Biochemist: The target is the serine/threonine protein phosphatase PrpC from Actinomycetes, or one domain of it: MSVRDRVVTATASRRGVRTHNCDAAATFTAADGTTTAAVVEGIGNDPQIADMSHVLAEVIARTAARRGVLAALLTAGEVVADPGVDGDTPDAVAVVAVVKAGEETRIGWCGDSRVYGFDGQRVRQYSTDATVGEQLRRNGVALDVAAAHDNWLRTCLSQATIATAFTAYVPPDELVLLCTDGVVDGLPDGVLEDLIGEYADDPKALAEALVAATEPDADGYRDDATVVVLTTGPTSRG

The starting design is a 77-residue minibinder: MKVSPDGKKAVFLTKKGKVIFTANDKGIVRIRFIPFDSDDPADVKEATVKVDPKNISGEAMLAALVANPEFPEKIKV

Backbone model:
Amino acid sequence: MSVRDRVVTATASRRGVRTHNCDAAATFTAADGTTTAAVVEGIGNDPQIADMSHVLAEVIARTAARRGVLAALLTAGEVVADPGVDGDTPDAVAVVAVVKAGEETRIGWCGDSRVYGFDGQRVRQYSTDATVGEQLRRNGVALDVAAAHDNWLRTCLSQATIATAFTAYVPPDELVLLCTDGVVDGLPDGVLEDLIGEYADDPKALAEALVAATEPDADGYRDDATVVVLTTGPTSRG
Amino acid sequence: MKVSPDGKKAVFLTKKGKVIFTANDKGIVRIRFIPFDSDDPADVKEATVKVDPKNISGEAMLAALVANPEFPEKIKV
Repeated sequence: MSVRDRVVTATASRRGVRTHNCDAAATFTAADGTTTAAVVEGIGNDPQIADMSHVLAEVIARTAARRGVLAALLTAGEVVADPGVDGDTPDAVAVVAVVKAGEETRIGWCGDSRVYGFDGQRVRQYSTDATVGEQLRRNGVALDVAAAHDNWLRTCLSQATIATAFTAYVPPDELVLLCTDGVVDGLPDGVLEDLIGEYADDPKALAEALVAATEPDADGYRDDATVVVLTTGPTSRG
Repeated sequence: MKVSPDGKKAVFLTKKGKVIFTANDKGIVRIRFIPFDSDDPADVKEATVKVDPKNISGEAMLAALVANPEFPEKIKV
């Protein structure tokens, strides 16, 4: 297998203000070079959230490689074990990508973590945030009212179903970026696109630059921030 | 969002805590934000909205919250 047939991955993660980093990432590479990555953000007040996030990321990455992204997210939902409206167990959100050189990238998500692609010219978000704010925007609600609810999750992994775990494709051989909302919310407008454009040919430098550029919110709260970059070789510019 | 079978309780997760809607039979909805990082009852934020008592659901409770523009100021996350 030549270097040009390989998927290159790079991961960066930084703990926020919580005592443990409750984000997790995992990658898995199959014998044919197909590479999966999962990024998970743990949510809740259970002190073992970080351990759960690592288990979920591993489960998702390995299951997606063998059974596809939807099966991976539904399987992770069973591991979380929904406690119902009266329960208090931890929950999580996730994104997953299955990448093989020359083929469309299959992505899946449950929650507000994101998948971006870069074709050498434009950065596009291929996932859609499963938040109250995004739903309100789609329903035509005033933008400031919608924005006030961008932190409200419509679905988490414990609630993953065929109707609430979403999938999409990224065109072949785009740079693929998986990230938690600690990255998205922590970057000033335009910085994500600028860094992707600057570092597209160096996935490790890109991942590190994205995490390093994040800032705390207006109240000083710093979320955990995690990215995985996947490439299939040099990004074509022309 | 998790919703009880009778539609009278709904829970949304945020990064910083839970938002819990609880409706009574008269359609009065109590909304509480309970932070993950505090056990102090003074840190719980509350508001009240009203829904049609004949049509109580998670989506109706959320719509009532959104229709009241004062609410985001009381439960900022």

What does the site look like?

Structural biologist: It is mostly loops. The binder's first strand runs past target Val85, Trp152 and Ile43, making a backbone hydrogen bond with Leu153. Hydrophobic binder side chains gather around Trp152, while binder lysines meet acidic target residues. The structures and the changes in binding are all computed, not measured.

Biochemist: Each step builds on the best design so far, the parent. Binder Phe36 lies against target Ile43, Gly44 and Asn45. Claim: Phe36Ile is a better binder than the parent. Agree or disagree?

Structural biologist: Disagree; it is predicted to bind worse. Isoleucine keeps only the Gly44 contact, although binder Asp37 gains a salt bridge with target Arg18. The broad ring probably covers this target loop better.

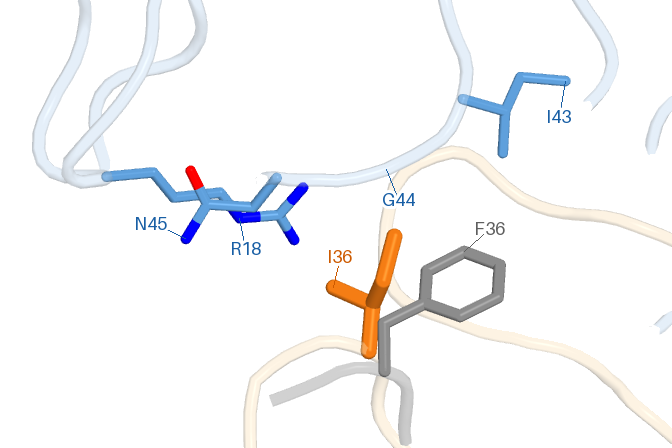
Phe36Ile near target Arg18, Ile43, Gly44 and Asn45, with the old side chain gray, the new one orange and target residues blue. The close-ups each come from a single predicted structure, whose polar contacts are dashed; some don't hold up in repeat predictions, and the text doesn't count them.

Biochemist: Pro72, in the binder's second helix, grazes target Ala148 and His149. Is Pro72Ile worse at binding than the parent?

Structural biologist: Yes, it is predicted to be worse. Isoleucine reaches target His149 and Trp152, but contacts shift elsewhere, and binder Met1 loses its backbone hydrogen bond with target Arg154. That rearrangement may outweigh the local gain.

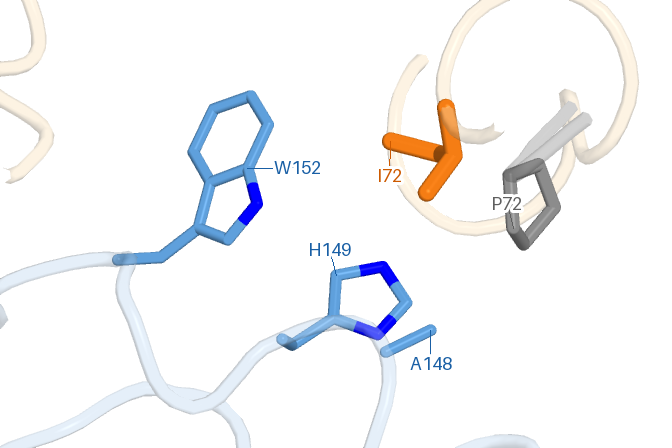
Pro72Ile with target Ala148, His149 and Trp152.

Biochemist: Leu65, in the binder's first helix, rests on target Trp152. Explain briefly how Leu65Tyr changes binding.

Structural biologist: It boosts predicted binding, and this variant becomes the parent. Tyrosine rests on the same tryptophan. An aromatic partner may suit that ring, though the contacts alone don't explain the gain.

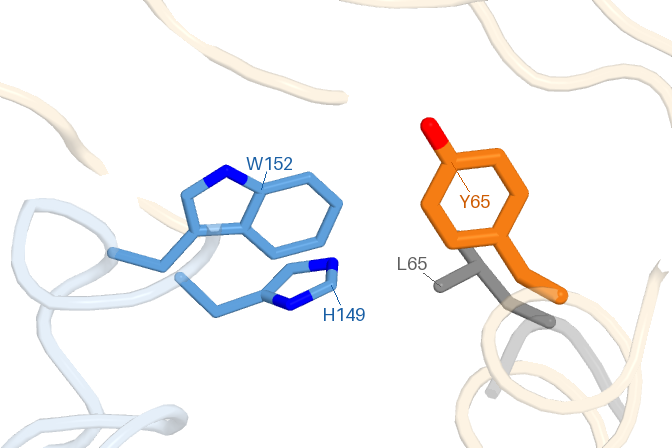
Leu65Tyr with target His149 and Trp152.

Biochemist: Binder Lys15 pairs with target Glu41, Asp112 and Asp181. Binder Val19 and Leu62 touch target Trp152, and binder Phe36 covers the target's Ile43 loop. Tell me what Lys15His/Val19Tyr/Phe36Leu/Leu62Ile does to affinity.

Structural biologist: It lowers predicted affinity sharply. The binder can't be placed reliably, so there are no new contacts to interpret. Losing the positive charge could matter, but no single substitution can be blamed.

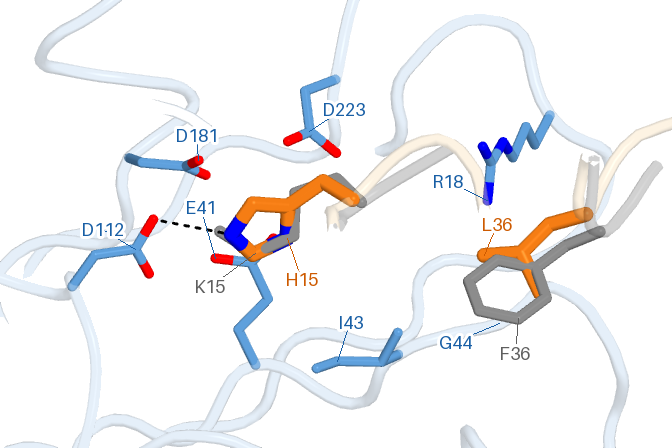
Lys15His and Phe36Leu with target Glu41, Ile43, Gly44, Asp112 and Asp181.

Biochemist: Thr14, in the binder's first strand, contacts target Asn151 and Trp152. Hypothetically, would Thr14Val make binding worse or better?

Structural biologist: Neither, by the prediction, so the parent stays. Valine has a similar shape and keeps both contacts, suggesting that the hydroxyl contributes little.

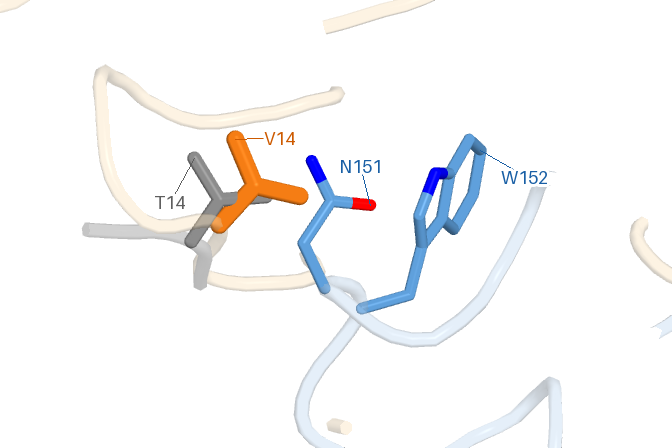
Thr14Val with target Asn151 and Trp152.

Biochemist: On that strand, Val11 brushes target Val85, and Phe12 touches target Val132 and Trp152. Binder Val44 and Pro72 have no lasting contact. Claim: Val11Leu/Phe12Ile/Val44Ile/Pro72Arg beats the parent. Agree or disagree?

Structural biologist: Agree, it is predicted to bind better, and all four substitutions carry forward. Leu11 meets target Val85 and Gly87, Ile12 keeps only Trp152, and Arg72 reaches target Val145. Ile44 stays off the interface. The added packing may help, but this step can't divide the credit.

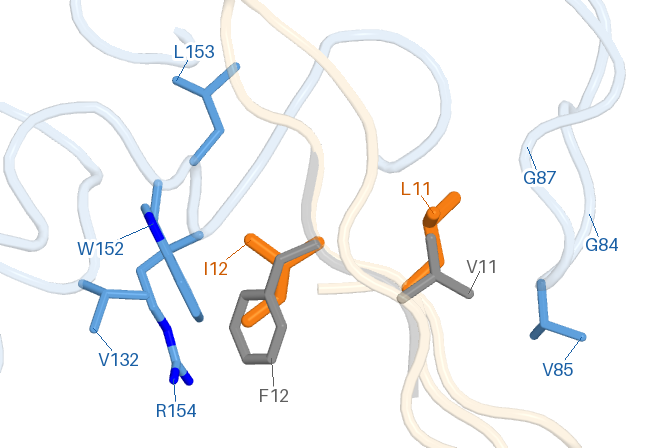
Phe12Ile and Val11Leu with target Val85, Gly87, Val132 and Trp152.

Biochemist: Glu59, in the binder's first helix, forms a salt bridge with target Arg154. Is Glu59Ile worse than the parent?

Structural biologist: Yes, its modelled binding is worse. Isoleucine finds no lasting partner on the target, and the missing charge pair is the likely cost.

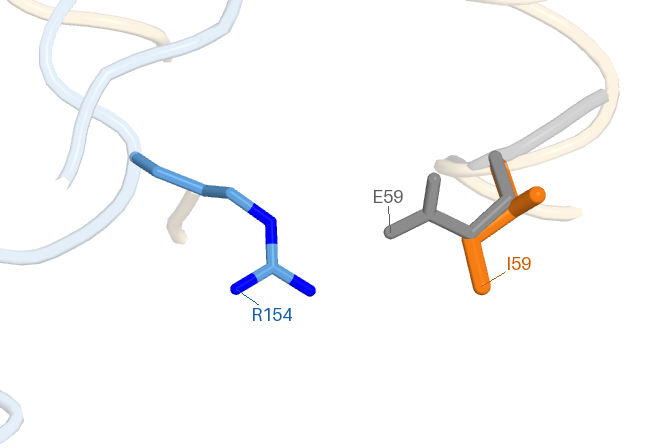
Glu59Ile with target Arg154.

Biochemist: Binder Ile12 sits against target Trp152. Explain how the reversal, Ile12Phe, changes binding.

Structural biologist: It leaves predicted binding about as is, so isoleucine stays. Phenylalanine keeps Trp152 and regains target Val132. The tie suggests that the earlier group's gain comes from among its other substitutions.

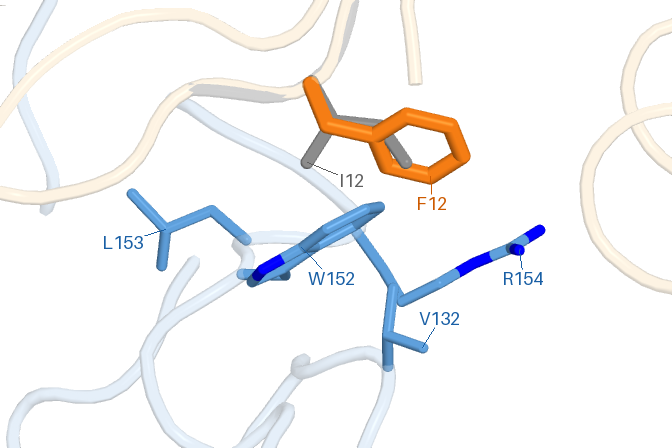
Ile12Phe with target Val132, Trp152, Leu153 and Arg154.

Biochemist: Binder Leu13 nestles against target Ile43, Asp91 and Cys156, and its backbone bonds to that of target Leu153. Tell me what Leu13Lys does to affinity.

Structural biologist: It lowers the computed affinity. Lysine loses Cys156 but keeps the rest, adding a salt bridge with Asp91 and a hydrogen bond to target Thr89's backbone. Stripping water from a charge here may cost more than those bonds repay.

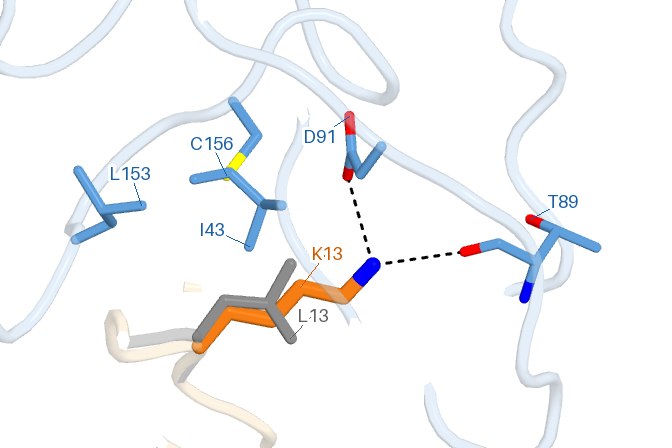
Leu13Lys with target Ile43, Thr89, Asp91, Leu153 and Cys156.

Biochemist: Val66, in the binder's first helix, touches target Leu136. Would Val66Ile make binding worse or better?

Structural biologist: Neither is expected, and valine stays. Isoleucine keeps Leu136 and also reaches target His149, so the extra methyl group seems to fit without adding much.

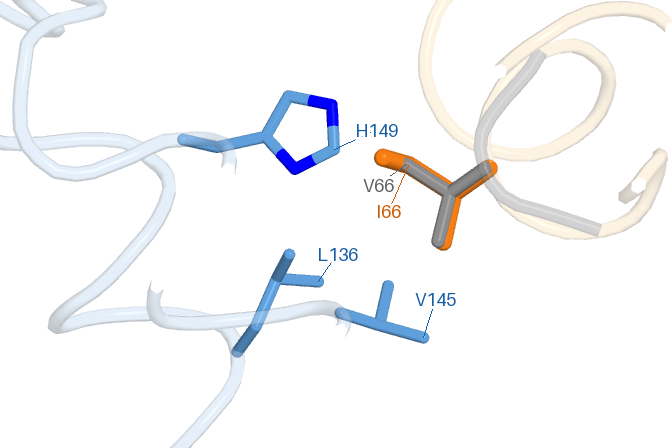
Val66Ile with target Leu136, Val145 and His149.

Biochemist: Back to binder Glu59, paired with target Arg154. Claim: Glu59Val binds better than the parent. Agree or disagree?

Structural biologist: Disagree; predicted binding is worse. Like isoleucine, valine makes no stable target contact. Binder Tyr65 gains a hydrogen bond to target His149, but that apparently can't replace the salt bridge.

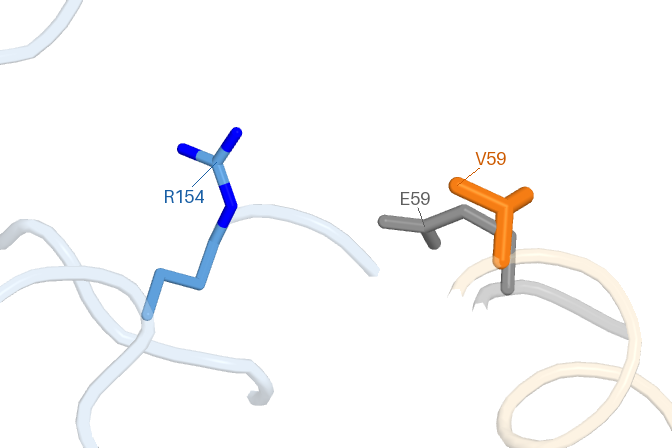
Glu59Val with target Arg154.

Biochemist: Lys18, in the binder's second strand, hydrogen-bonds to the backbone of target Asp86 and Gly87. Is Lys18Asn worse at binding?

Structural biologist: Yes, far worse in the prediction. Asparagine only skims those residues. It probably lacks the reach and positive charge that let lysine engage this acidic loop.

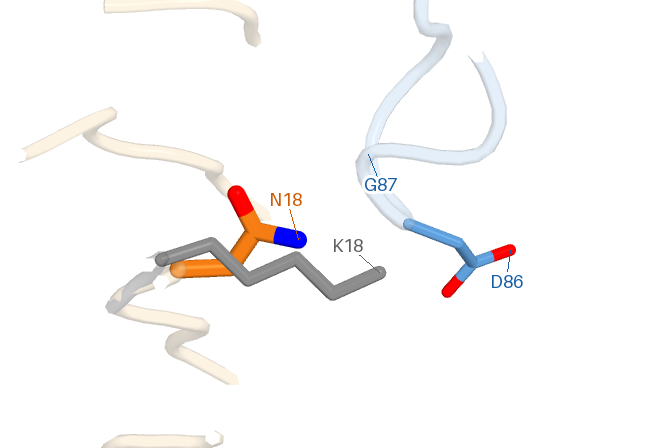
Lys18Asn with target Asp86 and Gly87.

Biochemist: Binder Lys15 pairs with the target's acidic cluster, and binder Phe36 covers its Ile43 loop. Binder Leu62 touches target Val132 and Trp152, and binder Arg72 touches target Val145. Explain how Lys15Asn/Phe36His/Leu62Val/Arg72Trp changes binding.

Structural biologist: It erodes predicted binding. Asn15 trades the salt bridges for a hydrogen bond to target Asn151, His36 loses Ile43, and Val62 hardly reaches Val132. Trp72 spreads over target Val145, Ala148 and His149. The losses plausibly outweigh that gain, though their shares are unknown.

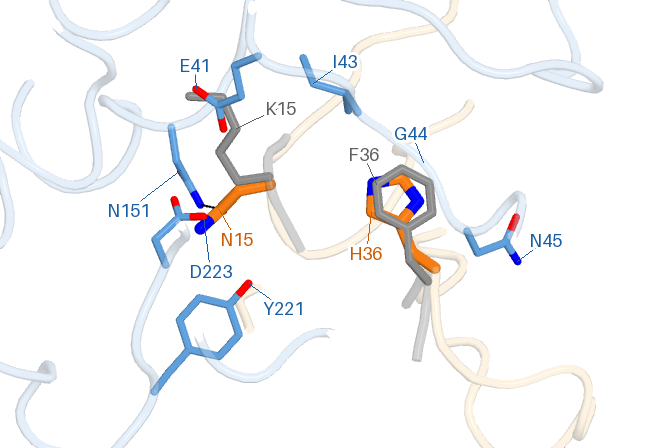
Lys15Asn and Phe36His with target Glu41, Ile43, Gly44, Asn45 and Asn151.

Biochemist: Binder Lys2 forms a salt bridge with target Asp82 and, like binder Ser4, touches target Val85. Binder Ile12 and, faintly, Phe21 contact target Trp152. Tell me what Lys2Trp/Ser4Leu/Ile12Thr/Phe21Ile does to affinity.

Structural biologist: Predicted affinity falls steeply. Trp2 moves to target Gln159, Leu4 keeps Val85, and Ile21 has no lasting contact. Thr12 keeps Trp152 and hydrogen-bonds to target Leu153's backbone. A looser hold on the Val85 loop may contribute, since binder Leu11 and Lys18 also lose contacts there.

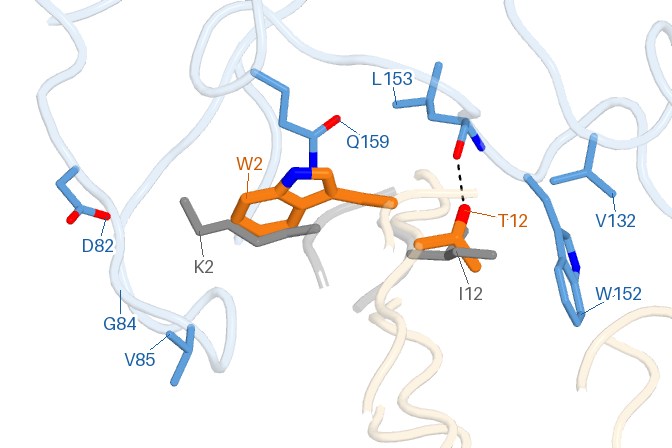
Lys2Trp and Ile12Thr with target Asp82, Val85, Trp152, Leu153 and Gln159.

Biochemist: Phe71, in the binder's second helix, has no persistent target contact in the parent. Hypothetically, would Phe71Ala make binding worse or better?

Structural biologist: Better, as modelled, and this becomes the parent. Alanine doesn't engage the target either. Binder Tyr65 gains a hydrogen bond to target His149, while binder Leu62 and Val77 leave target Trp152. Removing bulk may let the binder settle differently, but the contacts offer no clear explanation.

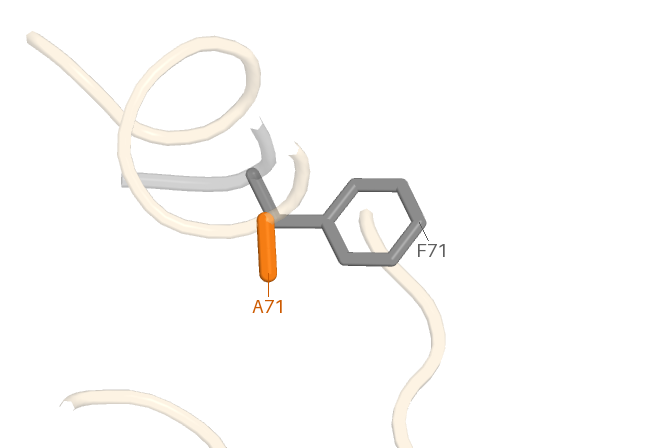
Phe71Ala, with no target residue close enough to be drawn.

Biochemist: Binder Ile12 touches target Trp152, and binder Leu13 touches target Ile43 and Asp91. Binder Lys16 pairs with target Asp217 and Asp219, while binder Arg72 meets target Val145. Claim: Ile12Phe/Leu13Arg/Lys16Arg/Arg72Ser improves on the parent. Agree or disagree?

Structural biologist: Disagree; it is expected to bind worse. Phe12 adds target Val132, Arg16 keeps lysine's partners, and Ser72 loses Val145. Arg13 forms a salt bridge with Asp91, as lysine does there. That parallel makes a charge at position 13 a suspect, though this step doesn't isolate it.

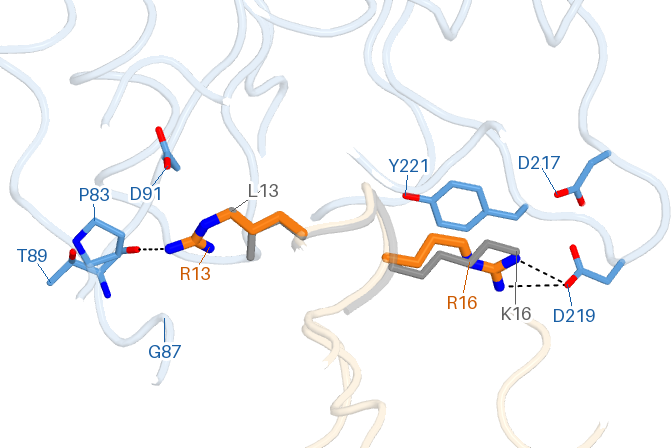
Leu13Arg and Lys16Arg with target Thr89, Asp91, Asp217, Asp219 and Tyr221.

Biochemist: In this parent, the binder's loop residue Lys15 pairs with target Asp185. Is Lys15Arg worse at binding?

Structural biologist: No, it is predicted to be about equivalent, so lysine stays. Arginine pairs with target Glu41, Asp112 and Asp181 and lies against Ile43. This acidic region seems to accept either long, positive side chain.

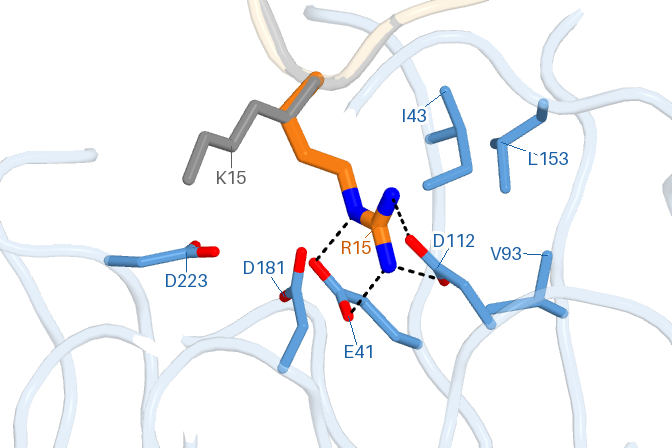
Lys15Arg with target Glu41, Ile43, Asp112 and Asp181.

Biochemist: Which design ranks best overall?

Structural biologist: The one carrying Val11Leu/Phe12Ile/Val44Ile/Leu65Tyr/Phe71Ala/Pro72Arg. It is predicted to bind far better than the start, with a confidently modelled interface: MKVSPDGKKALILTKKGKVIFTANDKGIVRIRFIPFDSDDPADIKEATVKVDPKNISGEAMLAAYVANPEAREKIKV

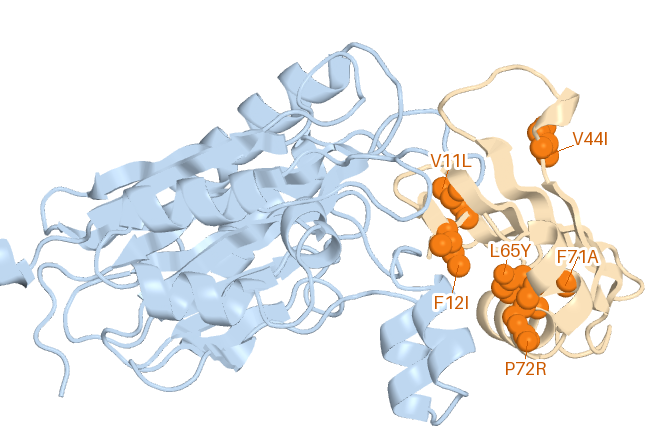
The final complex, with the target pale blue, the binder pale orange and side chains that differ from the start as orange spheres.

Biochemist: So what does this target want from a binder?

Structural biologist: The predictions favor a largely hydrophobic first strand, with leucine at binder position 13 against target Ile43, and isoleucine or phenylalanine at 12 against target Trp152. Around it, they favor binder Tyr65 on that tryptophan, Phe36 over the target's Ile43 loop, and a small alanine at 71. Binder Leu11 and Arg72 have support only as part of a group.

They also favor well-placed charges: binder Lys18 at the target's Asp86 loop, binder Glu59 opposite target Arg154, and probably lysine or arginine at 15. They argue against shortening Lys18 to a neutral residue, making 59 hydrophobic, shrinking Phe36, putting isoleucine at 72 or placing a positive charge at 13, even when that creates a salt bridge.